A nanobody against translation initiation factor IF-3

The surface the binder covered was a helix, a neighbouring strand and adjoining loops of translation initiation factor IF-3 from Mesomycoplasma, where hydrophobic side chains lay among acidic and amide groups. The binder was a 112-residue nanobody, numbered here sequentially along its chain. All structures and effects on binding came from computational prediction, with no laboratory measurement behind them.

Target sequence: MNPKSLFQKKPSQEHQINENISFPNIFLVGSDNEKIGKMPTKEAIQMAKSNGLDLVLISIKEVKTKDNQVQKVPIAKILDYGKFRYDIKKRKRKKKKSNLLPTIAKFVSALI

Starting binder: EVQLVESGGGLVQAGGSLRLSCVASGISVKNHGLAWYRQPPGNERDWVATIFKDLSAEADSVKGRFTVSRDNAKNTLYLQMNSLEPEDTATYYCWDALREIWGQGTLVTVSS

Modelled complex:
Amino acid sequence: MNPKSLFQKKPSQEHQINENISFPNIFLVGSDNEKIGKMPTKEAIQMAKSNGLDLVLISIKEVKTKDNQVQKVPIAKILDYGKFRYDIKKRKRKKKKSNLLPTIAKFVSALI
Amino acid sequence: EVQLVESGGGLVQAGGSLRLSCVASGISVKNHGLAWYRQPPGNERDWVATIFKDLSAEADSVKGRFTVSRDNAKNTLYLQMNSLEPEDTATYYCWDALREIWGQGTLVTVSS
């Protein structure tokens, strides 16, 4: 038997996911950060699970309502949480040089 | 300028089927989180189904009987309702989560 579960190099849970999200409603955004809208957390979980994905709480924003009251808006995404954590770690390790500058210049030239 | 217009409601016998339509203008159904809700007489609105891009889900109470879908060319959201029960009697509303806009509703009455 492969003891894969014993070697979780990144075992920390940085985000609330699925049933662990403590808000009854969330504001859902898409993978490209497009705004989808507010919906009950239960609906969003069913959407995620129906597609083999996770509902992940990304952040909590504070916004003012029309009555000038402060409201917390939980922002969530539907995504593969394992890949999401991996991508976050990858970005944190990449700091210095960017291979994008010469690539971006080539890409822009090709578009013209 | 956004408008949602439901149609297809009516009187149907238990065990029957109906297909509801929600024609949108001012938005593209392709890129919006759209949902069906229903309000039984004397009760609050209940979630029925949601669709967003290639993700969709139906509430547990209607799963297997109702199916949400859309036609991007006609800019229309659909709710196919099969095996209708008297408990499905309600006004059905189309909802755009981002603009928080409701349609006018279409009444579905299921007789025993």

At the outset, the binder's Tyr37, Trp47 and Thr50 hydrogen-bonded to Glu43 of the target helix, and its Asp60 to Gln46. From CDR2, Leu55 and Ala57 lay against target Met47, Phe52 rested on target Ile36, and Lys53 paired with target Glu34. From CDR3, Ala97 and Leu98 touched target Gly37 and Lys35, respectively. Each mutant was made from the running best and compared with it, and all mutations were in the binder.

With Lys53Arg, Asp54Gly and Ala97Val, the binder's predicted hold on the target tightened greatly. Arg53 kept the salt bridge to target Glu34, and residue 54 still only grazed target Asn51. Val97 sat on target Gly37, where the lack of a side chain plausibly left room for more than an alanine. The binder also gained a backbone hydrogen bond between its Glu58 and target Gln46, and its Leu98 settled against target Ile36. The credit could not be divided among the three mutations, and all were carried forward in the new running best.

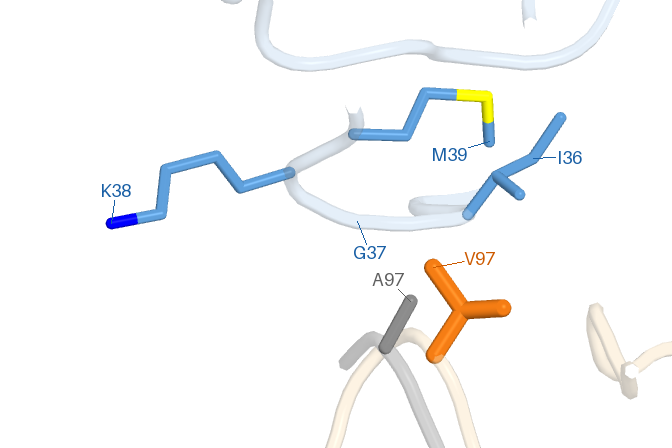
Ala97Val near target Ile36, Gly37, Lys38 and Met39, with the old side chain gray, the new one orange and target residues blue. Dashes in these pictures mark polar contacts in a single prediction; a bond that most other predictions lack is treated as absent in the text.

Once Phe52Leu, Arg53His and Ala57Glu were introduced, the binder was predicted to be far weaker. Phe52 had lain on target Glu34 and Ile36, Arg53 had paired with Glu34, and Ala57 had fitted against Gln46 and Met47. The mutant could not be placed reliably, so its contacts were unknown. A charged glutamate pressed against the helix was one possible cause.

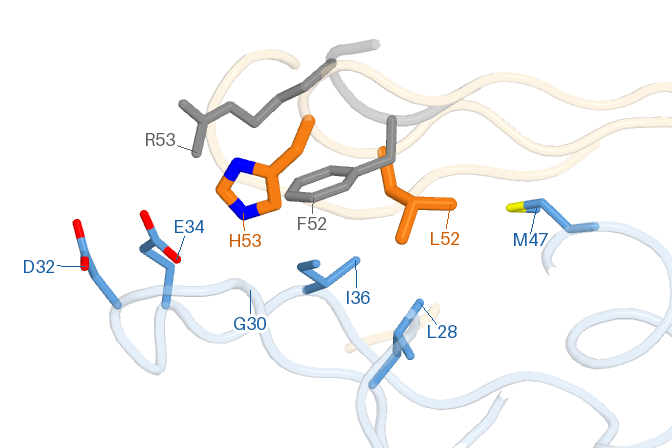
Phe52Leu and Arg53His near target Glu34, Ile36 and Met47.

Predicted binding after Ile51Asp, Phe52Met and Ala57Phe was much worse than that of the running best. Again no trustworthy pose emerged. Ile51 had only brushed target Met47, but this position usually helps pack a nanobody's own fold, where aspartate would be unwelcome. Phenylalanine may also have been too big for the place Ala57 occupied.

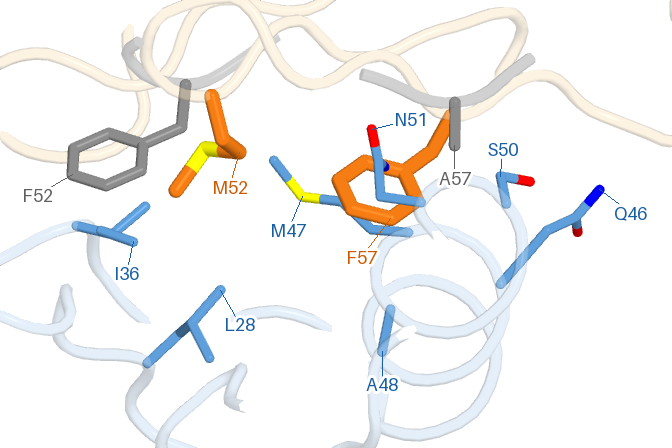
Phe52Met and Ala57Phe, laid onto the earlier pose, near target Ile36, Gln46 and Met47.

Following Gly33Leu, Ala57Leu and Val97His, the complex showed severely impaired binding in the prediction. All three added bulk, beside target Ile36, the helix and Gly37 respectively, and the binder found no convincing placement. Every enlargement of Ala57 had now accompanied that result, suggesting a tight space, although none was tested alone.

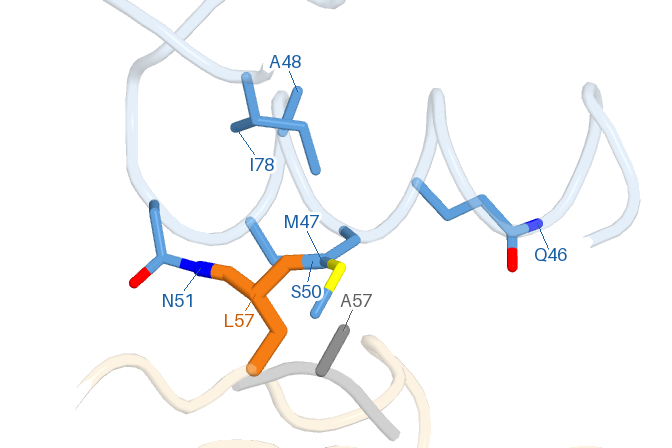
Ala57Leu near target Gln46, Met47, Ser50 and Asn51.

With Ser56Thr, the modelled hold loosened. The backbone hydrogen bond between this CDR2 residue and target Asn51 survived, so the contacts did not explain the loss. Perhaps the branched side chain suited the local backbone shape less well.

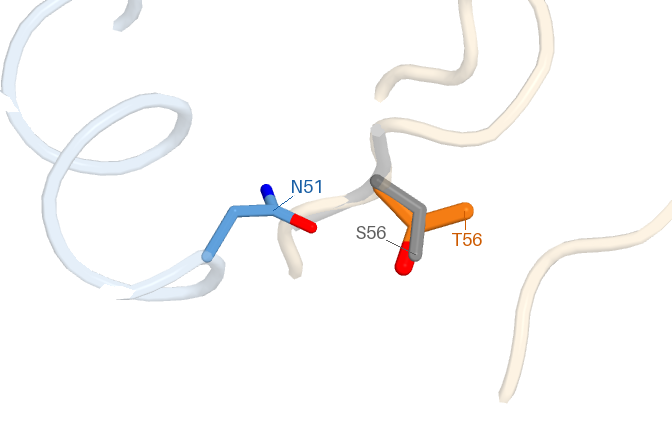
Ser56Thr beside target Asn51.

Once Gly54Asp, Glu58Tyr and Val97Pro were introduced, the binder became a much weaker one by prediction. Asp54 remained at the edge of target Asn51, Tyr58 kept the backbone bond to Gln46, and Pro97 still covered Gly37. The binder's Leu98, however, slid from Ile36 to Gly37, suggesting that CDR3 had shifted along the target strand.

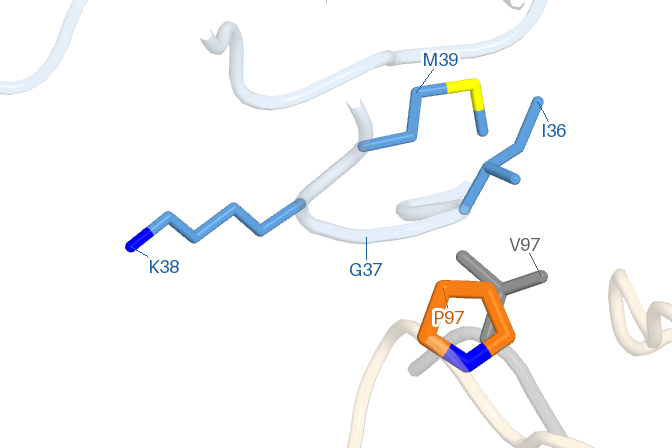
Val97Pro near target Ile36, Gly37, Lys38 and Met39.

Computed binding after Leu55His was far worse than that of the running best. Leu55 had nestled against target Asn51 and Ile78, at the end of the helix, and with histidine there the binder had no dependable pose. This single change pointed to an important anchor, probably one where a flat, polar ring could not replace a compact aliphatic side chain.

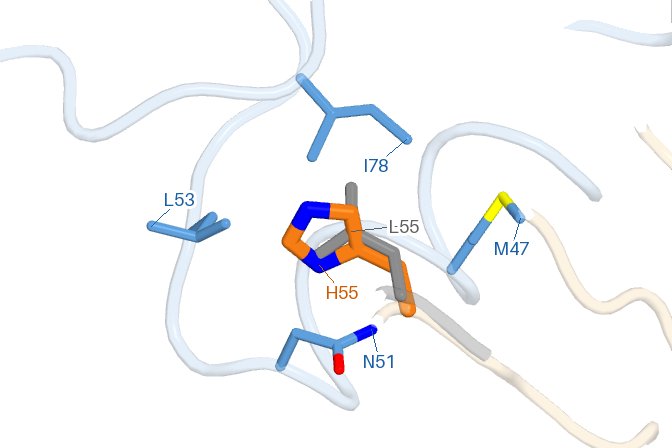
Leu55His near target Met47, Asn51, Leu53 and Ile78.

Following Asn31Thr, the complex showed essentially unchanged predicted binding. Neither side chain at this CDR1 position made a lasting contact with the target, which probably explained the indifference. The mutation was not kept.

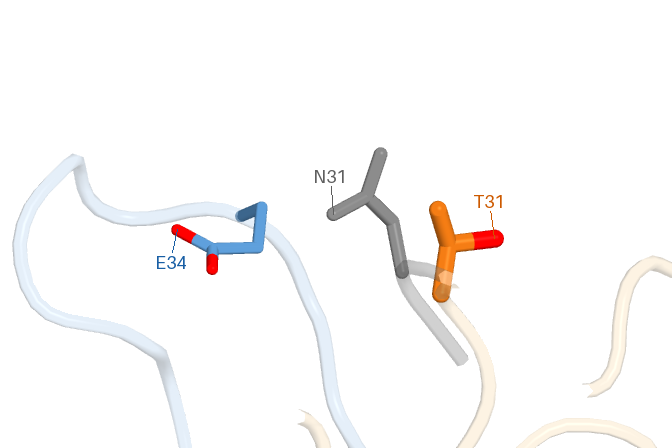
Asn31Thr near target Glu34.

With Ile51Phe, Phe52Arg and Ser56Thr, the predicted hold loosened. The binder took up a different pose. Where Phe52 had rested on target Glu34 and Ile36, Arg52 formed a salt bridge with Glu43 and lay against Gln46 and Ser50, while residues 51 and 56 lost touch with the target. The new ion pair apparently did not make up for the arrangement it replaced.

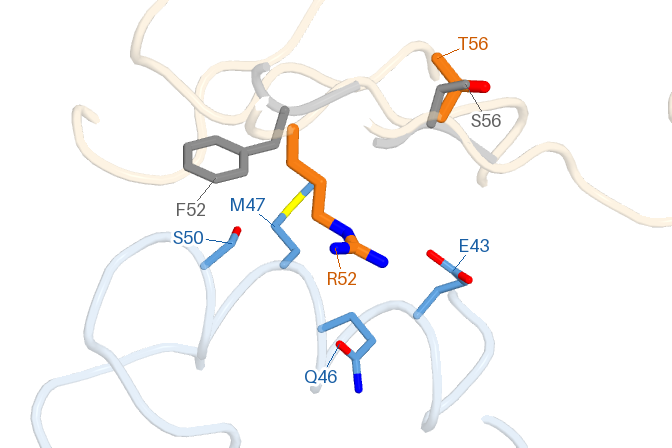
Phe52Arg and Ser56Thr near target Glu43, Gln46, Met47 and Ser50, with the old binder laid onto the new pose.

Once Phe52Met, Ser56Asn and Glu58Asn were introduced, the binder was expected to be weaker. Met52 reached a hydrophobic cluster of target Leu28, Ile36 and Met47, and both asparagines preserved the backbone bonds to the helix. These reasonable-looking contacts left the decline unexplained, and no one mutation could be blamed.

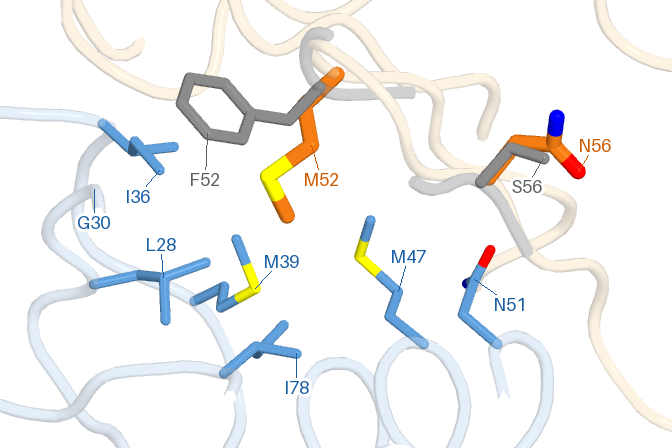
Phe52Met and Ser56Asn near target Leu28, Ile36, Met47 and Asn51.

Predicted binding after Ile51Arg was worse than that of the running best. Both residues scarcely met target Met47, so the cost may have arisen within the binder. Since the mutants with aspartate or phenylalanine here had also fared worse, isoleucine seemed well suited to supporting CDR2.

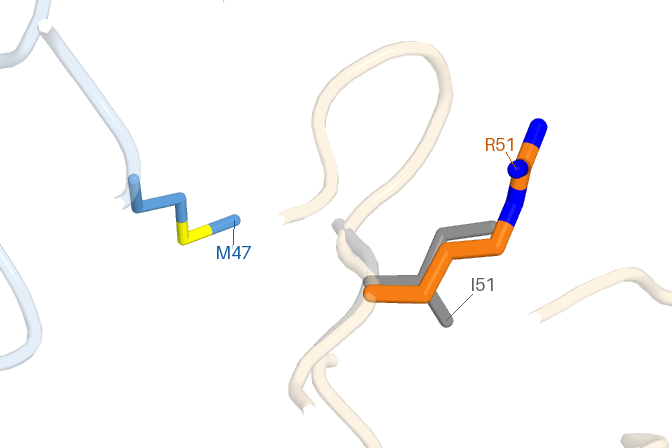
Ile51Arg near target Met47.

Following Val97Pro alone, the complex showed impaired binding in the model. Proline stayed on target Gly37, but the binder's Leu98 lost its packing on Ile36 and its Glu58 lost the backbone bond to Gln46. Leu98 had now left Ile36 in both proline mutants, as if the rigid ring misaligned CDR3 against the strand.

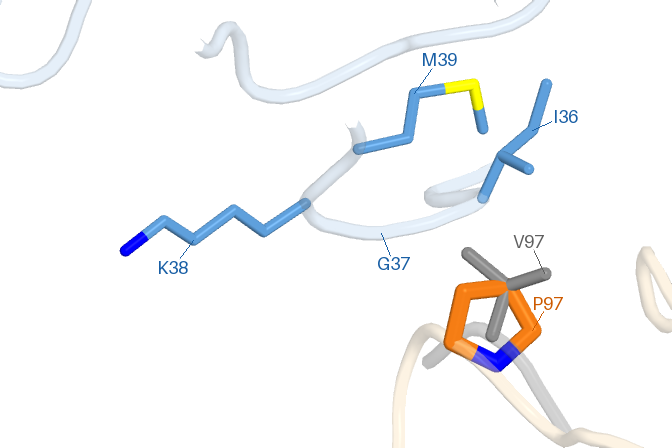
Val97Pro near target Ile36, Gly37 and Met39.

With Phe52Ile, the predicted hold tightened. Phenylalanine had spanned target Glu34 and Ile36, whereas isoleucine packed on Ile36 and Met47. The branched side chain thus linked hydrophobic residues of the strand and the helix, probably a better match than a ring lying partly against a glutamate. This mutant became the running best.

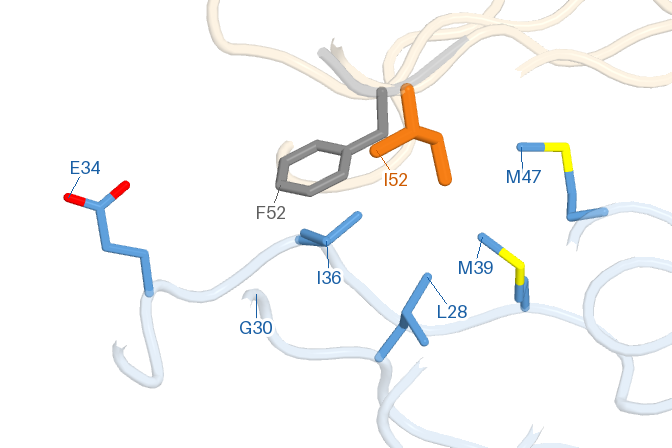
Phe52Ile near target Leu28, Glu34, Ile36 and Met47.

Once Lys30Arg, His32Tyr and Ile52Phe were introduced, the binder was computed to be weaker. The two CDR1 positions stayed clear of the target before and after. The restored phenylalanine kept target Ile36 but gave up Met47, making the reversion the likeliest cause.

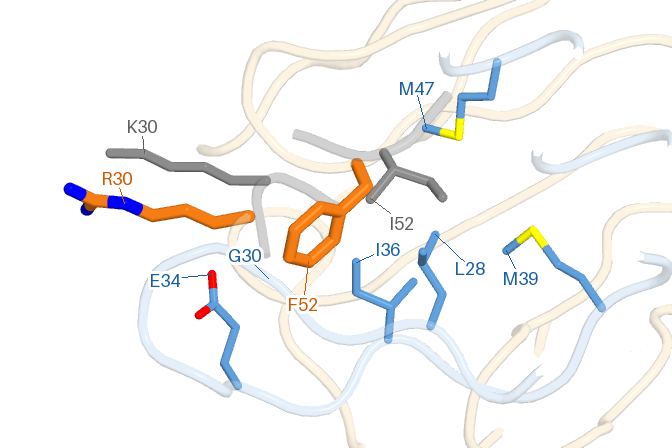
Ile52Phe and Lys30Arg, with target Glu34, Ile36 and Met47.

Predicted binding after Ser56Tyr, Val97Asn and Leu98Met was far worse than that of the running best. Tyr56 retained the backbone bond to target Asn51, Asn97 added a hydrogen bond to the backbone of target Lys38, and the binder's Asn31 came to touch Glu34. Met98 lay on target Lys35 and Ile36 but lacked the main-chain hydrogen bond that Leu98 had made with Ile36. Losing that pairing with the strand may have outweighed the gains, though the other two mutations could also have contributed.

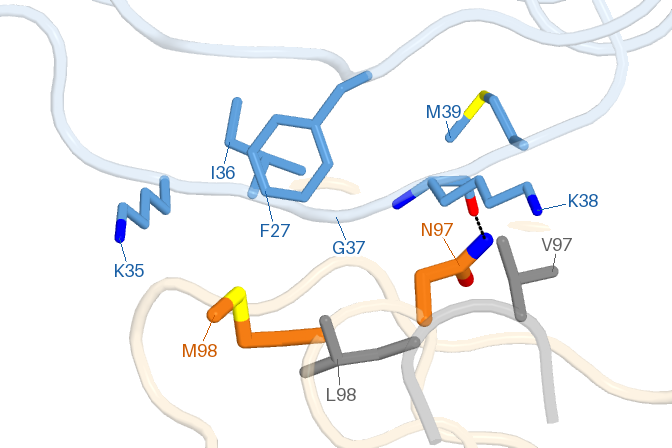
Leu98Met and Val97Asn near target Lys35, Ile36, Gly37 and Lys38.

Following Arg53Tyr, the complex showed about the same predicted binding. The salt bridge to target Glu34 disappeared, and the tyrosine leaned on Ile36 instead. Either the ion pair was worth little or the new packing repaid it. Arginine was retained.

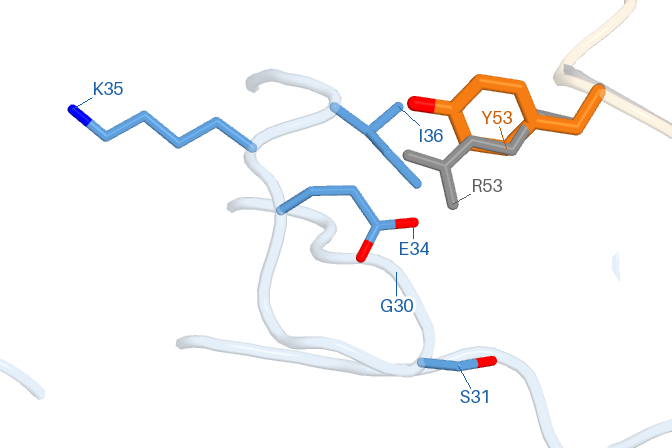
Arg53Tyr near target Glu34, Lys35 and Ile36.

With Leu55Phe, the modelled hold loosened. Leucine had packed on Asn51, Leu53 and Ile78 of the target, and phenylalanine traded Leu53 for Met47. The binder's Trp47 also picked up target Met47, but its Glu58 and Asp60 both lost their hydrogen bonds to Gln46. The larger ring probably nudged the binder out of place on the helix. Taken with the histidine result, this suggested that shape mattered here as well as hydrophobicity.

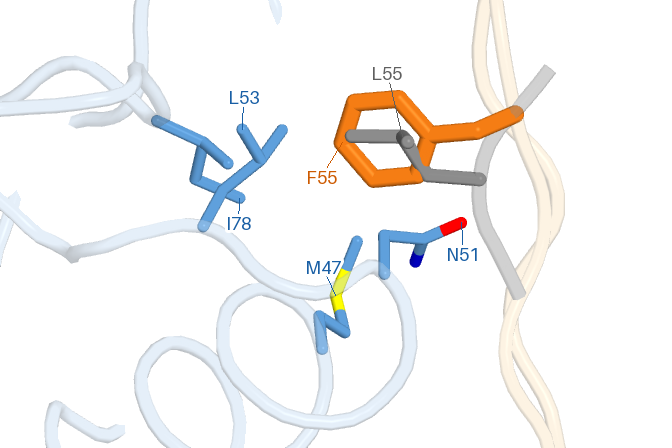
Leu55Phe near target Met47, Asn51, Leu53 and Ile78.

Once Ile52Phe, Val97Ile and Arg99Asn were introduced, the binder was predicted to be neither appreciably tighter nor weaker. Phe52 again lost target Met47, but Ile97 extended from Gly37 to Met39, and the binder's Leu98 gained Lys35. Residue 99 made no persistent contact in either form. Extra CDR3 packing may have offset the reversion, though Val97Ile was never tested alone. The running best stood.

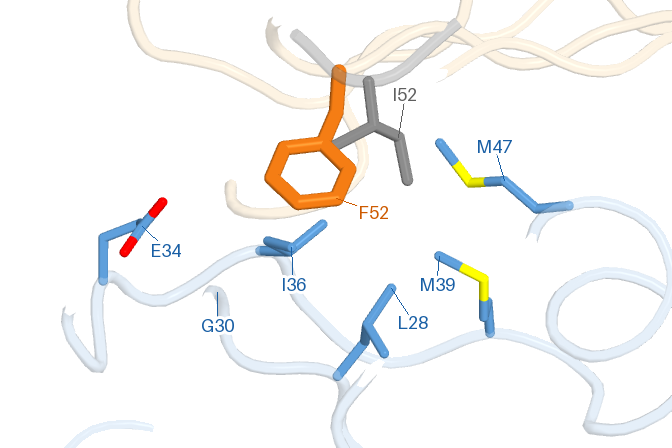
Ile52Phe near target Leu28, Ile36, Met39 and Met47.

Computed binding after Ala59Thr was on par with that of the running best. Either side chain only skimmed target Gln46, so little was apparently at stake, and alanine stayed.

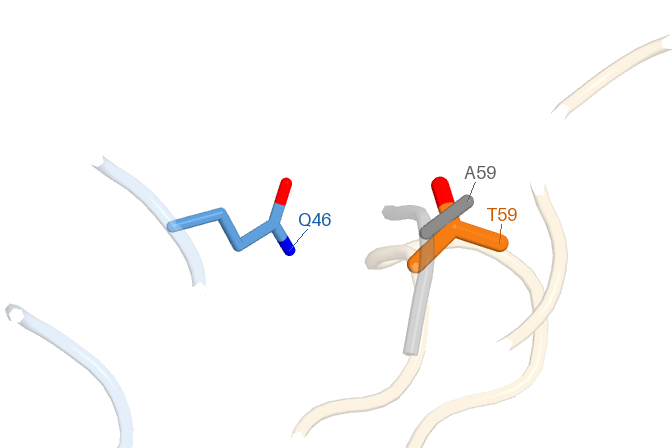
Ala59Thr beside target Gln46.

The best design overall carried Phe52Ile, Lys53Arg, Asp54Gly and Ala97Val. It was predicted to bind far better than the starting nanobody, although its modelled interface was only moderately certain.

Final binder: EVQLVESGGGLVQAGGSLRLSCVASGISVKNHGLAWYRQPPGNERDWVATIIRGLSAEADSVKGRFTVSRDNAKNTLYLQMNSLEPEDTATYYCWDVLREIWGQGTLVTVSS

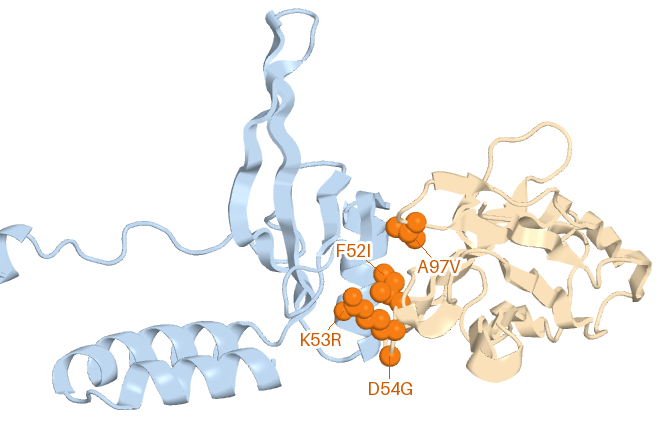
The whole final complex, with the target pale blue, the binder pale orange and the side chains that differ from the start as orange spheres.

For this target, the predictions favored well-fitted aliphatic side chains in CDR2 and CDR3. The clearest preferences were for isoleucine at binder position 52, bridging target Ile36 and Met47, and leucine at 55, against target Asn51, Leu53 and Ile78. On the strand, the better designs placed valine, or possibly isoleucine, at 97 over target Gly37, with Leu98 packed on Ile36 and paired with its backbone. Along the helix, they kept a small Ala57 and hydrogen bonds from binder Tyr37 to target Glu43, from the Ser56 backbone to Asn51, and from the Glu58 backbone and Asp60 to Gln46. Position 53 accepted either arginine for target Glu34 or tyrosine for Ile36, and threonine made little difference at 31 or 59.

The predictions disfavored rings at 55, proline at 97, and replacing Ile51 or Ser56. Larger residues at 57 also looked risky, though that evidence came only from combined mutations. A new salt bridge or hydrogen bond did not by itself improve predicted binding, so the designs favored here were those that improved the fit while preserving the binder's position on both helix and strand.